# Mutating an antibody Fv against a Bacteroidales nucleotidyl transferase domain

The binder covers one face of a helix and a neighboring acidic loop on the target, a polymerase nucleotidyl transferase domain-containing protein from Bacteroidales. Along the helix, hydrophobic side chains are interspersed with charged ones. All structures and outcomes here are computed, so they are plausible predictions that no measurement has checked.

Target sequence: MRRPDIIRKIAETMHHIAPTAKTVLYGSEARGEARPDSDIDLLILLEDSEQPFEERELEIVRQLYKVELDSGVIISPHIVLRCLWEKVSTPFSINIQKEGITL

Starting Fv: VH: EVQLVESGPALVKPTQTLTLTCSFSGFSLSTIFVGVSWIRQPPGKALEWLALIVNLGYDDYITYSSSLKTRLTISKDTSKSQVVLTMTNMDPVDTATYYCARGQKLEGGTRGVFDLWGRGTLVTVSS VL: QPVLTQPPSASGTPGQRVTISCSGSSSNIEALRISWYQQVPGTAPKLLIYGNTNRLSGVPDRFSGSKSATSASLAISGLQSEDEADYYCAAPEPGSNGKTVFGGGTKLTVL

Backbone model:
């Protein structure tokens, strides 16, 4: 990780607003190759809930955008239900399993 | 048609408080992640950013120029499609064209990006 | 406090490629996402480029942006008389998101 302070802030935010979610750092930051202006790429796996997915997604996007505004670093969340993610086997999902860092 | 229009006094005396209104149409600040900034430009000089307000849904994100923060207040009235800037203790060096500009999220985030500008309004500060 | 430095002027003839530079006061522009604005005299600025290289929809492809570790550049190929304007770079202030710093501006003259 090249930018550990912002990663820590993201982890704190996610633990506060979505404690049951699994947040996985991937991409250049996870590989240790991030440029100072690189996006921070996040996979966010949500558990099933009676609360609509769209409402849960919007709250996460809102709070991460606040972190983005405070820090100056672009945060790119990919939010999906865990059960749907576990059915996926693409080059993308394989790369995250290989290089991802759970926050 | 999407537009912003600045309004306020053309002439202000030193020490007075300036109030500027940005009236907009064709978009809404009730849309999440849409924001408005104020930027000024003294005659013949560079652009200077002043303040930002962004809708985050149930609250707003507000920030100000570090050098001017004690003199600035930004607020919105979504029902009137307006954003208001107040600047206290005006001085002749504050003579400038004042712009409001929309910022919205582009490619996952909007930072320092103003995709739509008003025409500007000249404010002269003179005794 | 970061300052974005631009040359005060640039010039070219129709058909030329012109490049306008933008550099940081502490020589570390590397962490910044640069945007570029065109201001025709007597008008409001217009966004051309954001995120270092992304052209806003409707901006001609002869405008391009680039960024290195030490500077950002706006390039205008196939220069036209209507390109005569002031050009500003802008970036977020480091460590204070939502805040923006503008460069001093470059007056482009088309000869």
């Amino acid at each position: 990780m090249r930018r550990p302070d912002i990663i820590r802030k993201i982890a704190e935010t996610m633990h506060h607003i979505a404690p049951t979610a699994k947040t996985v750092l991937y991409g250049s930051e996870a590989r240790g190759e991030a440029r100072p202006d690189s996006d921070i790429d996040l996979l966010i796996l949500l558990e099933d809930s009676e609360q609509p997915f769209e409402e849960r997604e919007l709250e996460i996007v809102r709070q991460l955008y606040k972190v983005e505004l405070d820090s100056g670093v672009i945060i790119s969340p990919h939010i999906v239900l865990r059960c749907l993610w576990e059915k996926v086997s693409t080059p993308f999902s394989i790369n995250i399993q290989k290089e991802g860092i759970t926050l | 048609e999407v537009q912003l229009v600045e309004s306020g006094p053309a002439l202000v005396k030193p020490t007075q408080t300036l109030t500027l209104t940005c009236s907009f149409s064709g978009f809404s600040l009730s849309t999440i992640f849409v924001g408005v900034s104020w930027i000024r430009q003294p005659p013949g000089k560079a652009l200077e950013w002043l303040a930002l307000i962004v809708n985050l849904g149930y609250d707003d994100y507000i920030t100000y120029s570090s050098s001017l923060k004690t003199r600035l207040t930004i607020s919105k009235d979504t029902s009137k499609s307006q954003v208001v800037l107040t600047m206290t203790n005006m001085d002749p060096v504050d003579t400038a064209t004042y712009y409001c500009a929309r910022g919205q999220k582009l490619e996952g985030g909007t930072r320092g990006v103003f995709d739509l500008w008003g025409r500007g309004t000249l404010v002269t500060v003179s005794s | 406090q970061p300052v974005l430095t631009q040359p005060p002027s640039a010039s070219g003839t129709p058909g030329q490629r012109v490049t306008i530079s933008c550099s940081g006061s502490s020589s570390n522009i590397e962490a910044l996402r640069i945007s570029w604005y065109q201001q025709v005299p007597g008008t409001a600025p217009k966004l051309l480029i954001y995120g270092n290289t992304n052209r806003l929809s409707g901006v001609p492809d002869r405008f391009s942006g680039s960024k290195s570790a030490t500077s950002a550049s706006l390039a205008i190929s196939g220069l036209q008389s209507e390109d005569e304007a002031d050009y500003y770079c802008a970036a977020p202030e480091p460590g204070s998101n939502g805040k923006t710093v503008f460069g001093g501006g470059t007056k482009l003259t088309v000869l």

Binder residues carry H: for the heavy chain or L: for the light chain, and target residues have no prefix. Numbering is sequential along each chain rather than following an antibody scheme.

At the outset, the heavy chain lies along the helix from Leu58 to Asp70, while the light chain meets the helix end and the loop at Pro36, Asp37 and Asp39. Each step mutates the running best, initially the starting Fv.

## 1. H:Tyr58 to Arg and H:Tyr61 to Arg

All told, this double variant is predicted to bind the target more weakly, and it is dropped. In CDR-H2, H:Tyr58 lies against Glu59 and Arg62 and hydrogen-bonds to Glu59 and Gln63. H:Tyr61 covers Leu69 and Asp70 and hydrogen-bonds to the latter.

The variant docks differently: H:Arg58 finds no lasting partner, and H:Arg61 forms a salt bridge with Asp39. Charge pairing apparently cannot replace the combined packing and hydrogen bonding of the rings, though the two mutations cannot be judged separately.

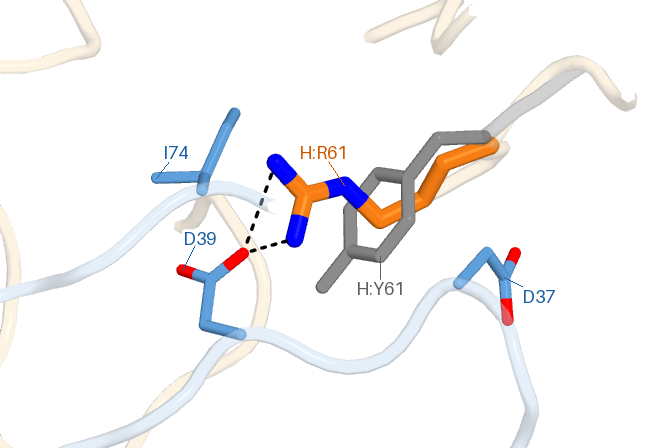
H:Tyr61 to Arg near Asp37, Asp39 and Ile74, with the old binder laid onto the new pose, the old side chain in gray, the new in orange and target residues in blue. Each close-up shows one of several predicted models, with close polar atoms joined by dashes; a bond that most other predictions lack is treated as absent in the text.

## 2. H:Tyr58 to Trp

H:Tyr58 to Trp is unfavorable for predicted binding and is not kept. The indole still rests on Arg62, but the contacts with Glu59 and Gln63 disappear, and H:Leu56 loses its packing against Arg62. Aromatic character alone seems insufficient here, probably because the tyrosine hydroxyl reaches polar partners that tryptophan cannot.

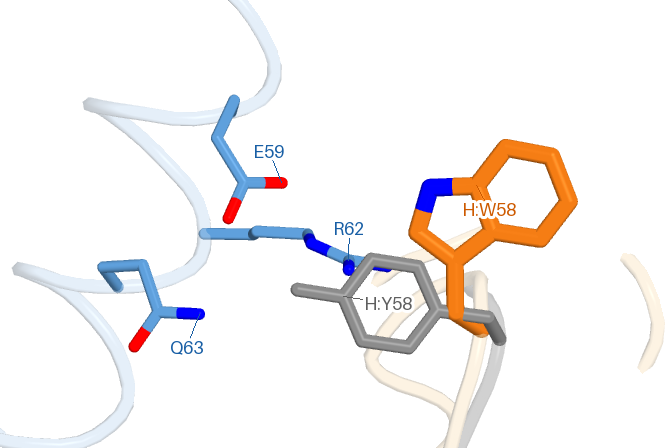
H:Tyr58 to Trp beside Glu59, Arg62 and Gln63.

## 3. L:Asn97 to Tyr

L:Asn97 to Tyr is computed to be strongly unfavorable, and the asparagine stays. This CDR-L3 residue only grazes Leu69 and Asp70, yet with tyrosine the complex cannot be modelled reliably. There are no new contacts to interpret, but a bulky ring may not fit where the loop meets the helix end.

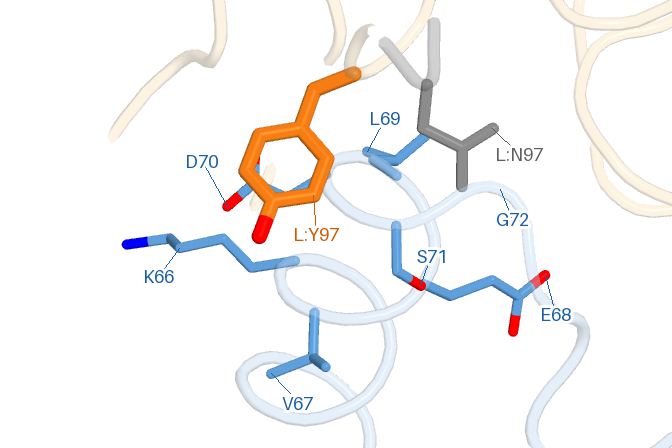
L:Asn97 to Tyr laid onto the earlier pose, beside target residues Lys66 through Gly72.

## 4. H:Leu56 to Ser and L:Gly95 to Arg

With these mutations in place, the modelled binder appears to underperform the running best, so neither is retained. H:Leu56 in CDR-H2 nestles among Arg62, Tyr65 and Lys66 and makes a backbone hydrogen bond to Arg62. Serine keeps Tyr65 and Lys66 but loses Arg62. In CDR-H1, H:Phe33 also leaves Arg62, and H:Ile32 leaves Leu58.

L:Arg95 in CDR-L3 merely brushes Asp70 and Ser71, as glycine does. The contacts hint that the smaller side chain at H:56 loosens the helix packing, although that mutation is not tested alone.

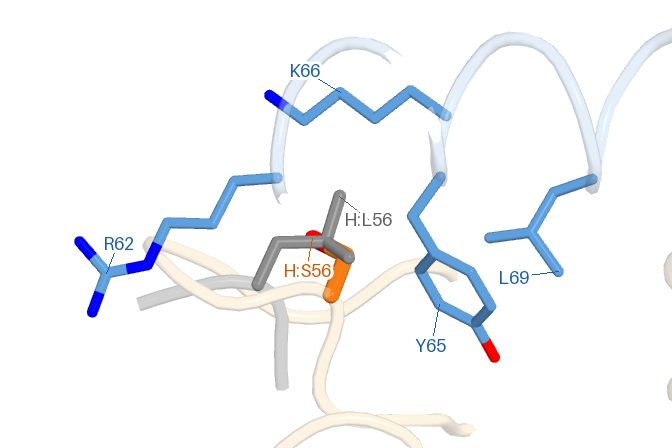
H:Leu56 to Ser among Arg62, Tyr65, Lys66 and Leu69.

## 5. H:Gly109 to His

Predicted binding by the H:Gly109 to His variant resembles that of the running best, which stands. This CDR-H3 position trades a faint contact with Glu68 for a faint one with Ile74, while L:Arg33 in CDR-L1 stops packing against Ile74. The position seems peripheral enough to accept a ring without profiting from it.

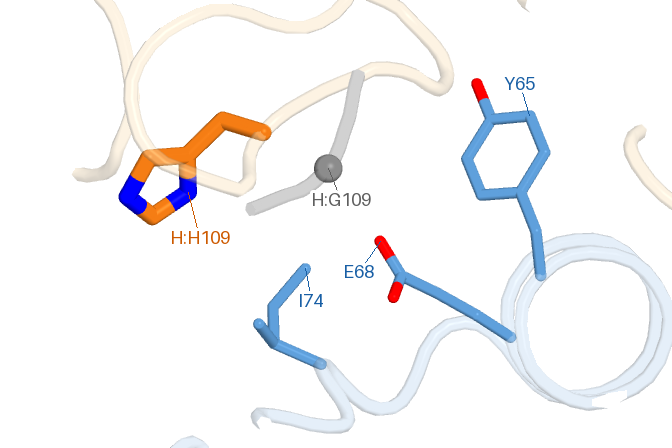
H:Gly109 to His near Tyr65, Glu68 and Ile74.

## 6. H:Lys105 to Glu

After H:Lys105 to Glu, the binder is expected to lose affinity relative to the running best, so lysine remains. The CDR-H3 lysine leans on Tyr65, whereas glutamate makes no stable contact. H:Arg111 takes up Tyr65 and forms a salt bridge with Glu68, without making up the loss. A shorter, negative side chain probably suits neither the ring nor the nearby Glu68.

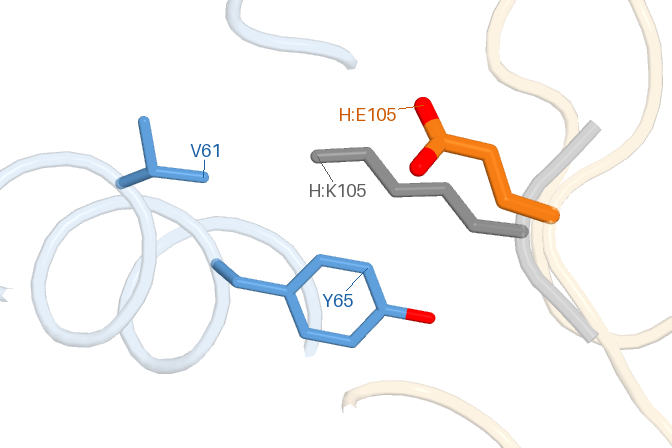
H:Lys105 to Glu near Val61 and Tyr65.

## 7. H:Gly57 to Ala

All told, the H:Gly57 to Ala variant is predicted to bind about the same, and it is not carried forward. Glycine in CDR-H2 just skims Arg62. Alanine reaches Leu58, and H:Asp59 gains a salt bridge with Arg62. However, H:Ile32 loses Leu58, H:Leu56 loses its packing with Arg62, and H:Tyr58 loses its hydrogen bond to Glu59. The gains and losses seem to cancel.

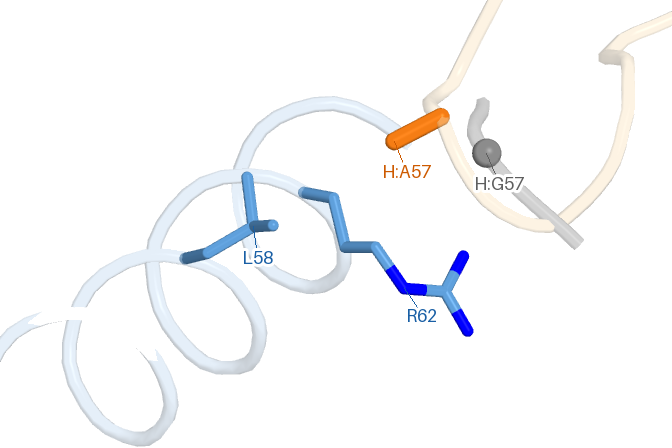
H:Gly57 to Ala beside Leu58 and Arg62.

## 8. H:Phe33 to Leu and H:Leu56 to Tyr

This pair is highly unfavorable for predicted binding and is discarded. H:Phe33 spans Val61, Arg62 and Tyr65, and H:Leu56 shares Arg62 and Tyr65 with it. The variant has no dependable docked structure, so neither mutation can be singled out. Moving the aromatic ring from one position to the other plausibly spoils a close fit.

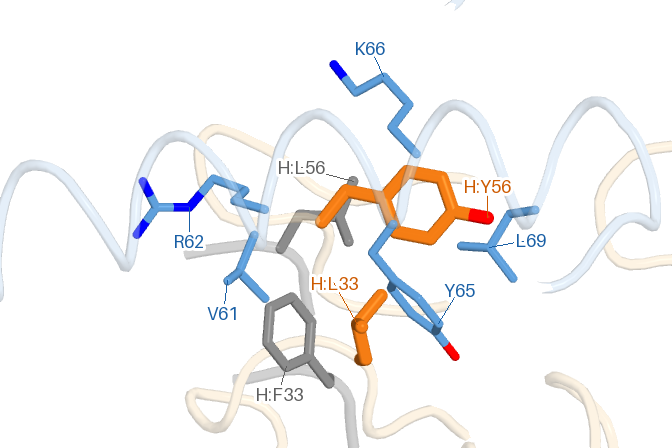
H:Leu56 to Tyr and H:Phe33 to Leu laid onto the earlier pose, with Val61, Arg62, Tyr65, Lys66 and Leu69.

## 9. H:Arg111 to Ser

H:Arg111 to Ser is computed to be strongly favorable, and this variant becomes the running best. The CDR-H3 arginine makes only glancing contact with Ser71 and Gly72, while serine settles against Leu69. The gain comes even though H:Ile32 leaves Leu58 and H:Tyr58 stops packing against Glu59.

Removing a long, charged side chain with little to do may let the loop sit closer to the helix. The contacts alone do not explain the size of the effect.

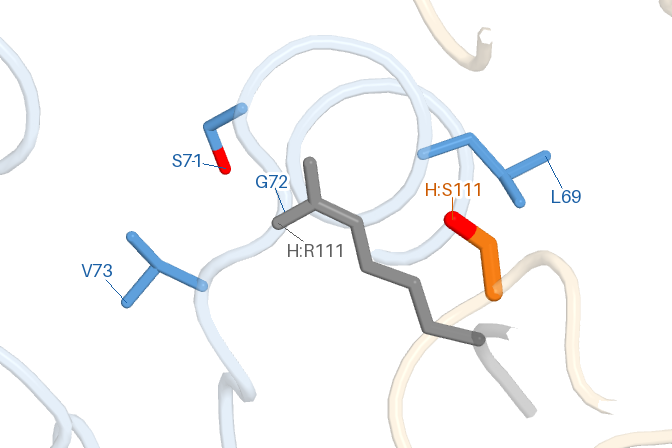
H:Arg111 to Ser near Leu69, Ser71, Gly72 and Val73.

## 10. L:Gly95 to Asn

With L:Gly95 to Asn in place, the modelled binder appears to match the running best, and glycine is kept. Glycine has no persistent contact in the running best, whereas asparagine makes a backbone-to-backbone hydrogen bond with Ser71. L:Ser96, L:Asn97 and H:Tyr61 also gain hydrogen bonds to the Asp70 backbone. These bring no clear benefit, perhaps because exposed backbone groups are already well satisfied by water.

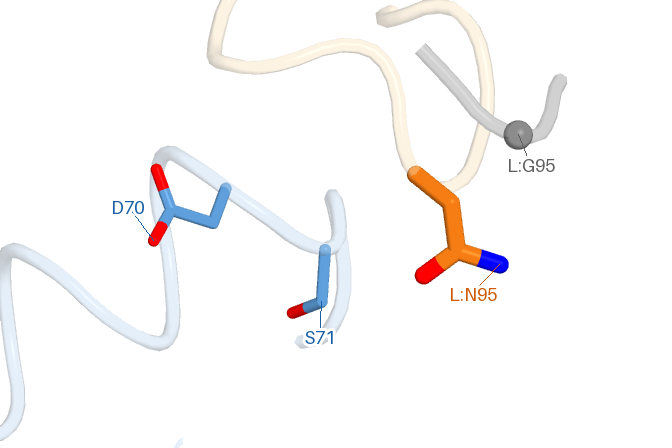
L:Gly95 to Asn beside Asp70 and Ser71.

## 11. H:Ser111 to Tyr and L:Glu30 to Asp

Predicted binding by this variant trails that of the running best, and it is set aside. Tyrosine extends the contact at H:111 from Leu69 to Glu68 and Gly72. In CDR-L1, L:Asp30 keeps the glutamate's contact with Pro36 and adds a salt bridge with Arg35, while H:Ile32 regains Leu58.

These added contacts do not explain the decline. Bulk at H:111 may be costly, but the mutations are not separated.

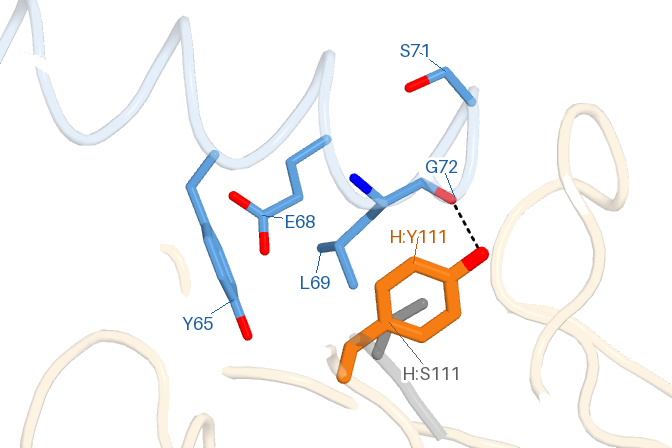
H:Ser111 to Tyr among Tyr65, Glu68, Leu69, Ser71 and Gly72.

## 12. L:Glu30 to Asp and L:Ala31 to Asp

After these mutations, the binder is expected to show parity in affinity with the running best, which is unchanged. Both CDR-L1 positions stay against Pro36, L:Asp30 again pairs with Arg35, and H:Ile32 again reaches Leu58. The salt bridge may be too exposed to help, or extra negative charge near Asp37 may offset it. This tolerance of L:Asp30 casts suspicion on the tyrosine in step 11, without proving it responsible.

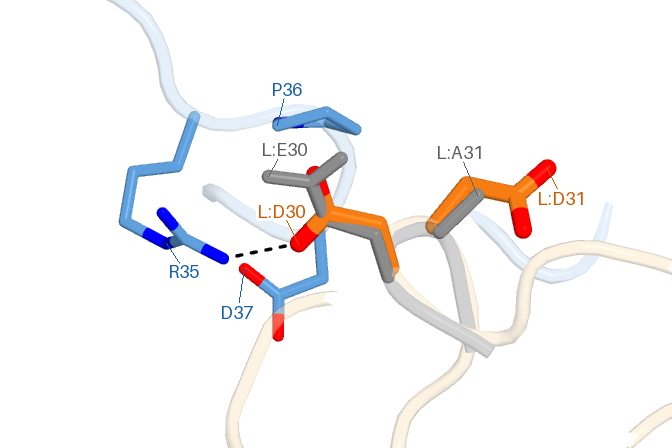
L:Glu30 to Asp and L:Ala31 to Asp beside Arg35, Pro36 and Asp37.

## 13. H:Ser111 to Val and L:Gly98 to Leu

All told, this variant is predicted to bind much more weakly, and it goes no further. Both original residues meet Leu69, the serine by packing and the CDR-L3 glycine through a backbone-to-backbone hydrogen bond. The variant cannot be placed on the target with confidence. Leucine may crowd that close backbone approach, or the branched valine may distort CDR-H3, and this step cannot distinguish the two.

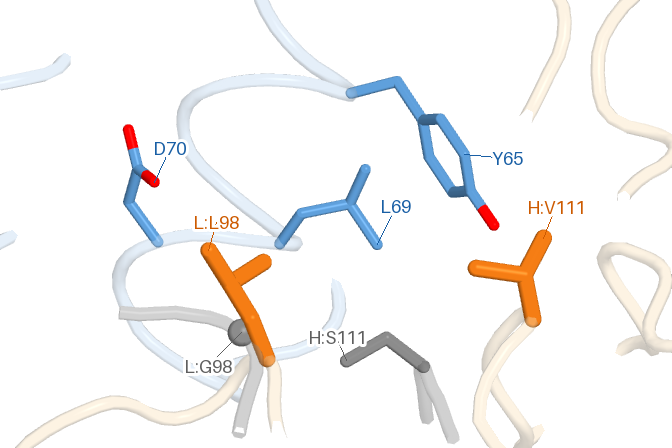
L:Gly98 to Leu and H:Ser111 to Val near Tyr65, Leu69 and Asp70.

## 14. H:Ser111 to Pro and H:Gly112 to Pro

This pair is favorable for predicted binding and gives the new running best. Where serine meets only Leu69, H:Pro111 fits against Tyr65, Glu68 and Leu69. H:Pro112 lightly touches Leu69, whereas glycine has no regular contact. H:Ile32 and H:Phe33 both gain Leu58, and H:Tyr58 gains a hydrogen bond to Gln63, although H:Thr110 leaves Ile74.

Proline offers a compact nonpolar surface and restricts the backbone, so the pair may hold CDR-H3 in a shape that suits the helix. The credit belongs to the two together.

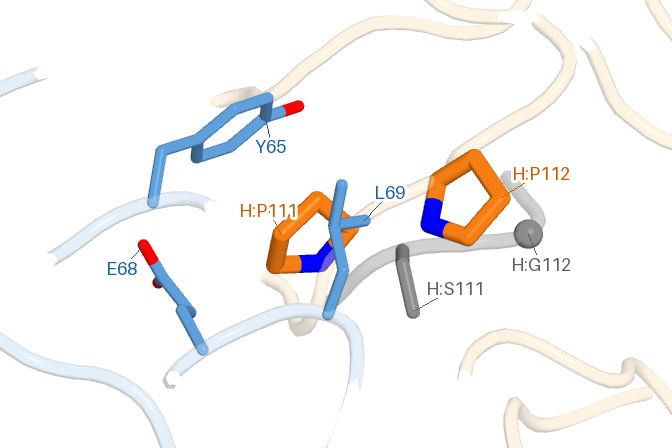
H:Ser111 to Pro and H:Gly112 to Pro beside Tyr65, Glu68 and Leu69.

## 15. H:Phe33 to Leu and H:Pro111 to Gly

This pair is computed to be unfavorable, and both residues stay as they are. H:Leu33 keeps Val61 and Tyr65 but misses Leu58 and Arg62. H:Gly111 replaces the proline's packing with a backbone hydrogen bond to Glu68. H:Leu56 also loses Arg62, and H:Tyr58 its hydrogen bond to Glu59.

New hydrogen bonds from H:Tyr61 to Leu69 and L:Ser96 to Ser71, and the return of H:Thr110 to Ile74, do not compensate. Both mutations remove nonpolar surface, so either could contribute.

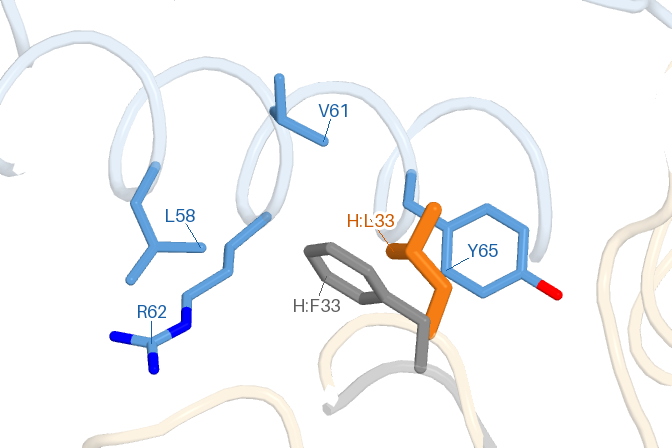
H:Phe33 to Leu beside Leu58, Val61, Arg62 and Tyr65.

## The resulting design

The best design overall comes from step 14 and differs from the start by H:Arg111 to Pro and H:Gly112 to Pro. It is predicted to bind far better than the starting Fv, with a confidently modelled interface.

Final Fv: VH: EVQLVESGPALVKPTQTLTLTCSFSGFSLSTIFVGVSWIRQPPGKALEWLALIVNLGYDDYITYSSSLKTRLTISKDTSKSQVVLTMTNMDPVDTATYYCARGQKLEGGTPPVFDLWGRGTLVTVSS VL: QPVLTQPPSASGTPGQRVTISCSGSSSNIEALRISWYQQVPGTAPKLLIYGNTNRLSGVPDRFSGSKSATSASLAISGLQSEDEADYYCAAPEPGSNGKTVFGGGTKLTVL

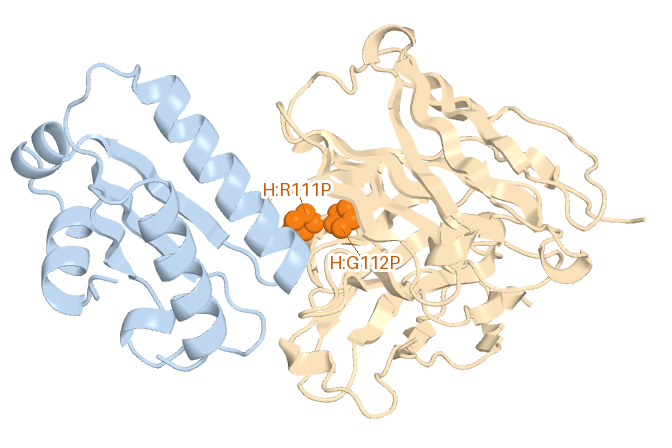
The final complex, with the target in pale blue, the binder in pale orange and the side chains that differ from the start as orange spheres.

## What this target wants

The predictions favor close packing along the helix. H:Ile32, aromatic H:Phe33 and aliphatic H:Leu56 together cover Leu58, Val61, Arg62, Tyr65 and Lys66. Tyrosines at H:58 and H:61 combine packing with hydrogen bonds to Glu59, Gln63 and Asp70. In CDR-H3, the predictions prefer lysine to glutamate at H:105, where it ends up against Tyr65 and paired with Glu68. They also favor a compact residue at H:111, best of all proline followed by another proline.

On the light chain, CDR-L3 runs backbone to backbone with Leu69, Asp70 and Ser71. L:Arg33, L:Asn52 and L:Lys67 complement Asp37 and Asp39 with positive charge and hydrogen bonds, though none is tested by mutation.

The predictions argue against bulk at L:97, tryptophan at H:58 and arginine at H:111. Paired mutations also suggest caution about tyrosine at H:111, a large side chain at L:98, and replacing H:Phe33, H:Leu56 or H:Tyr61. Extra salt bridges and hydrogen bonds at the rim bring no clear predicted gain.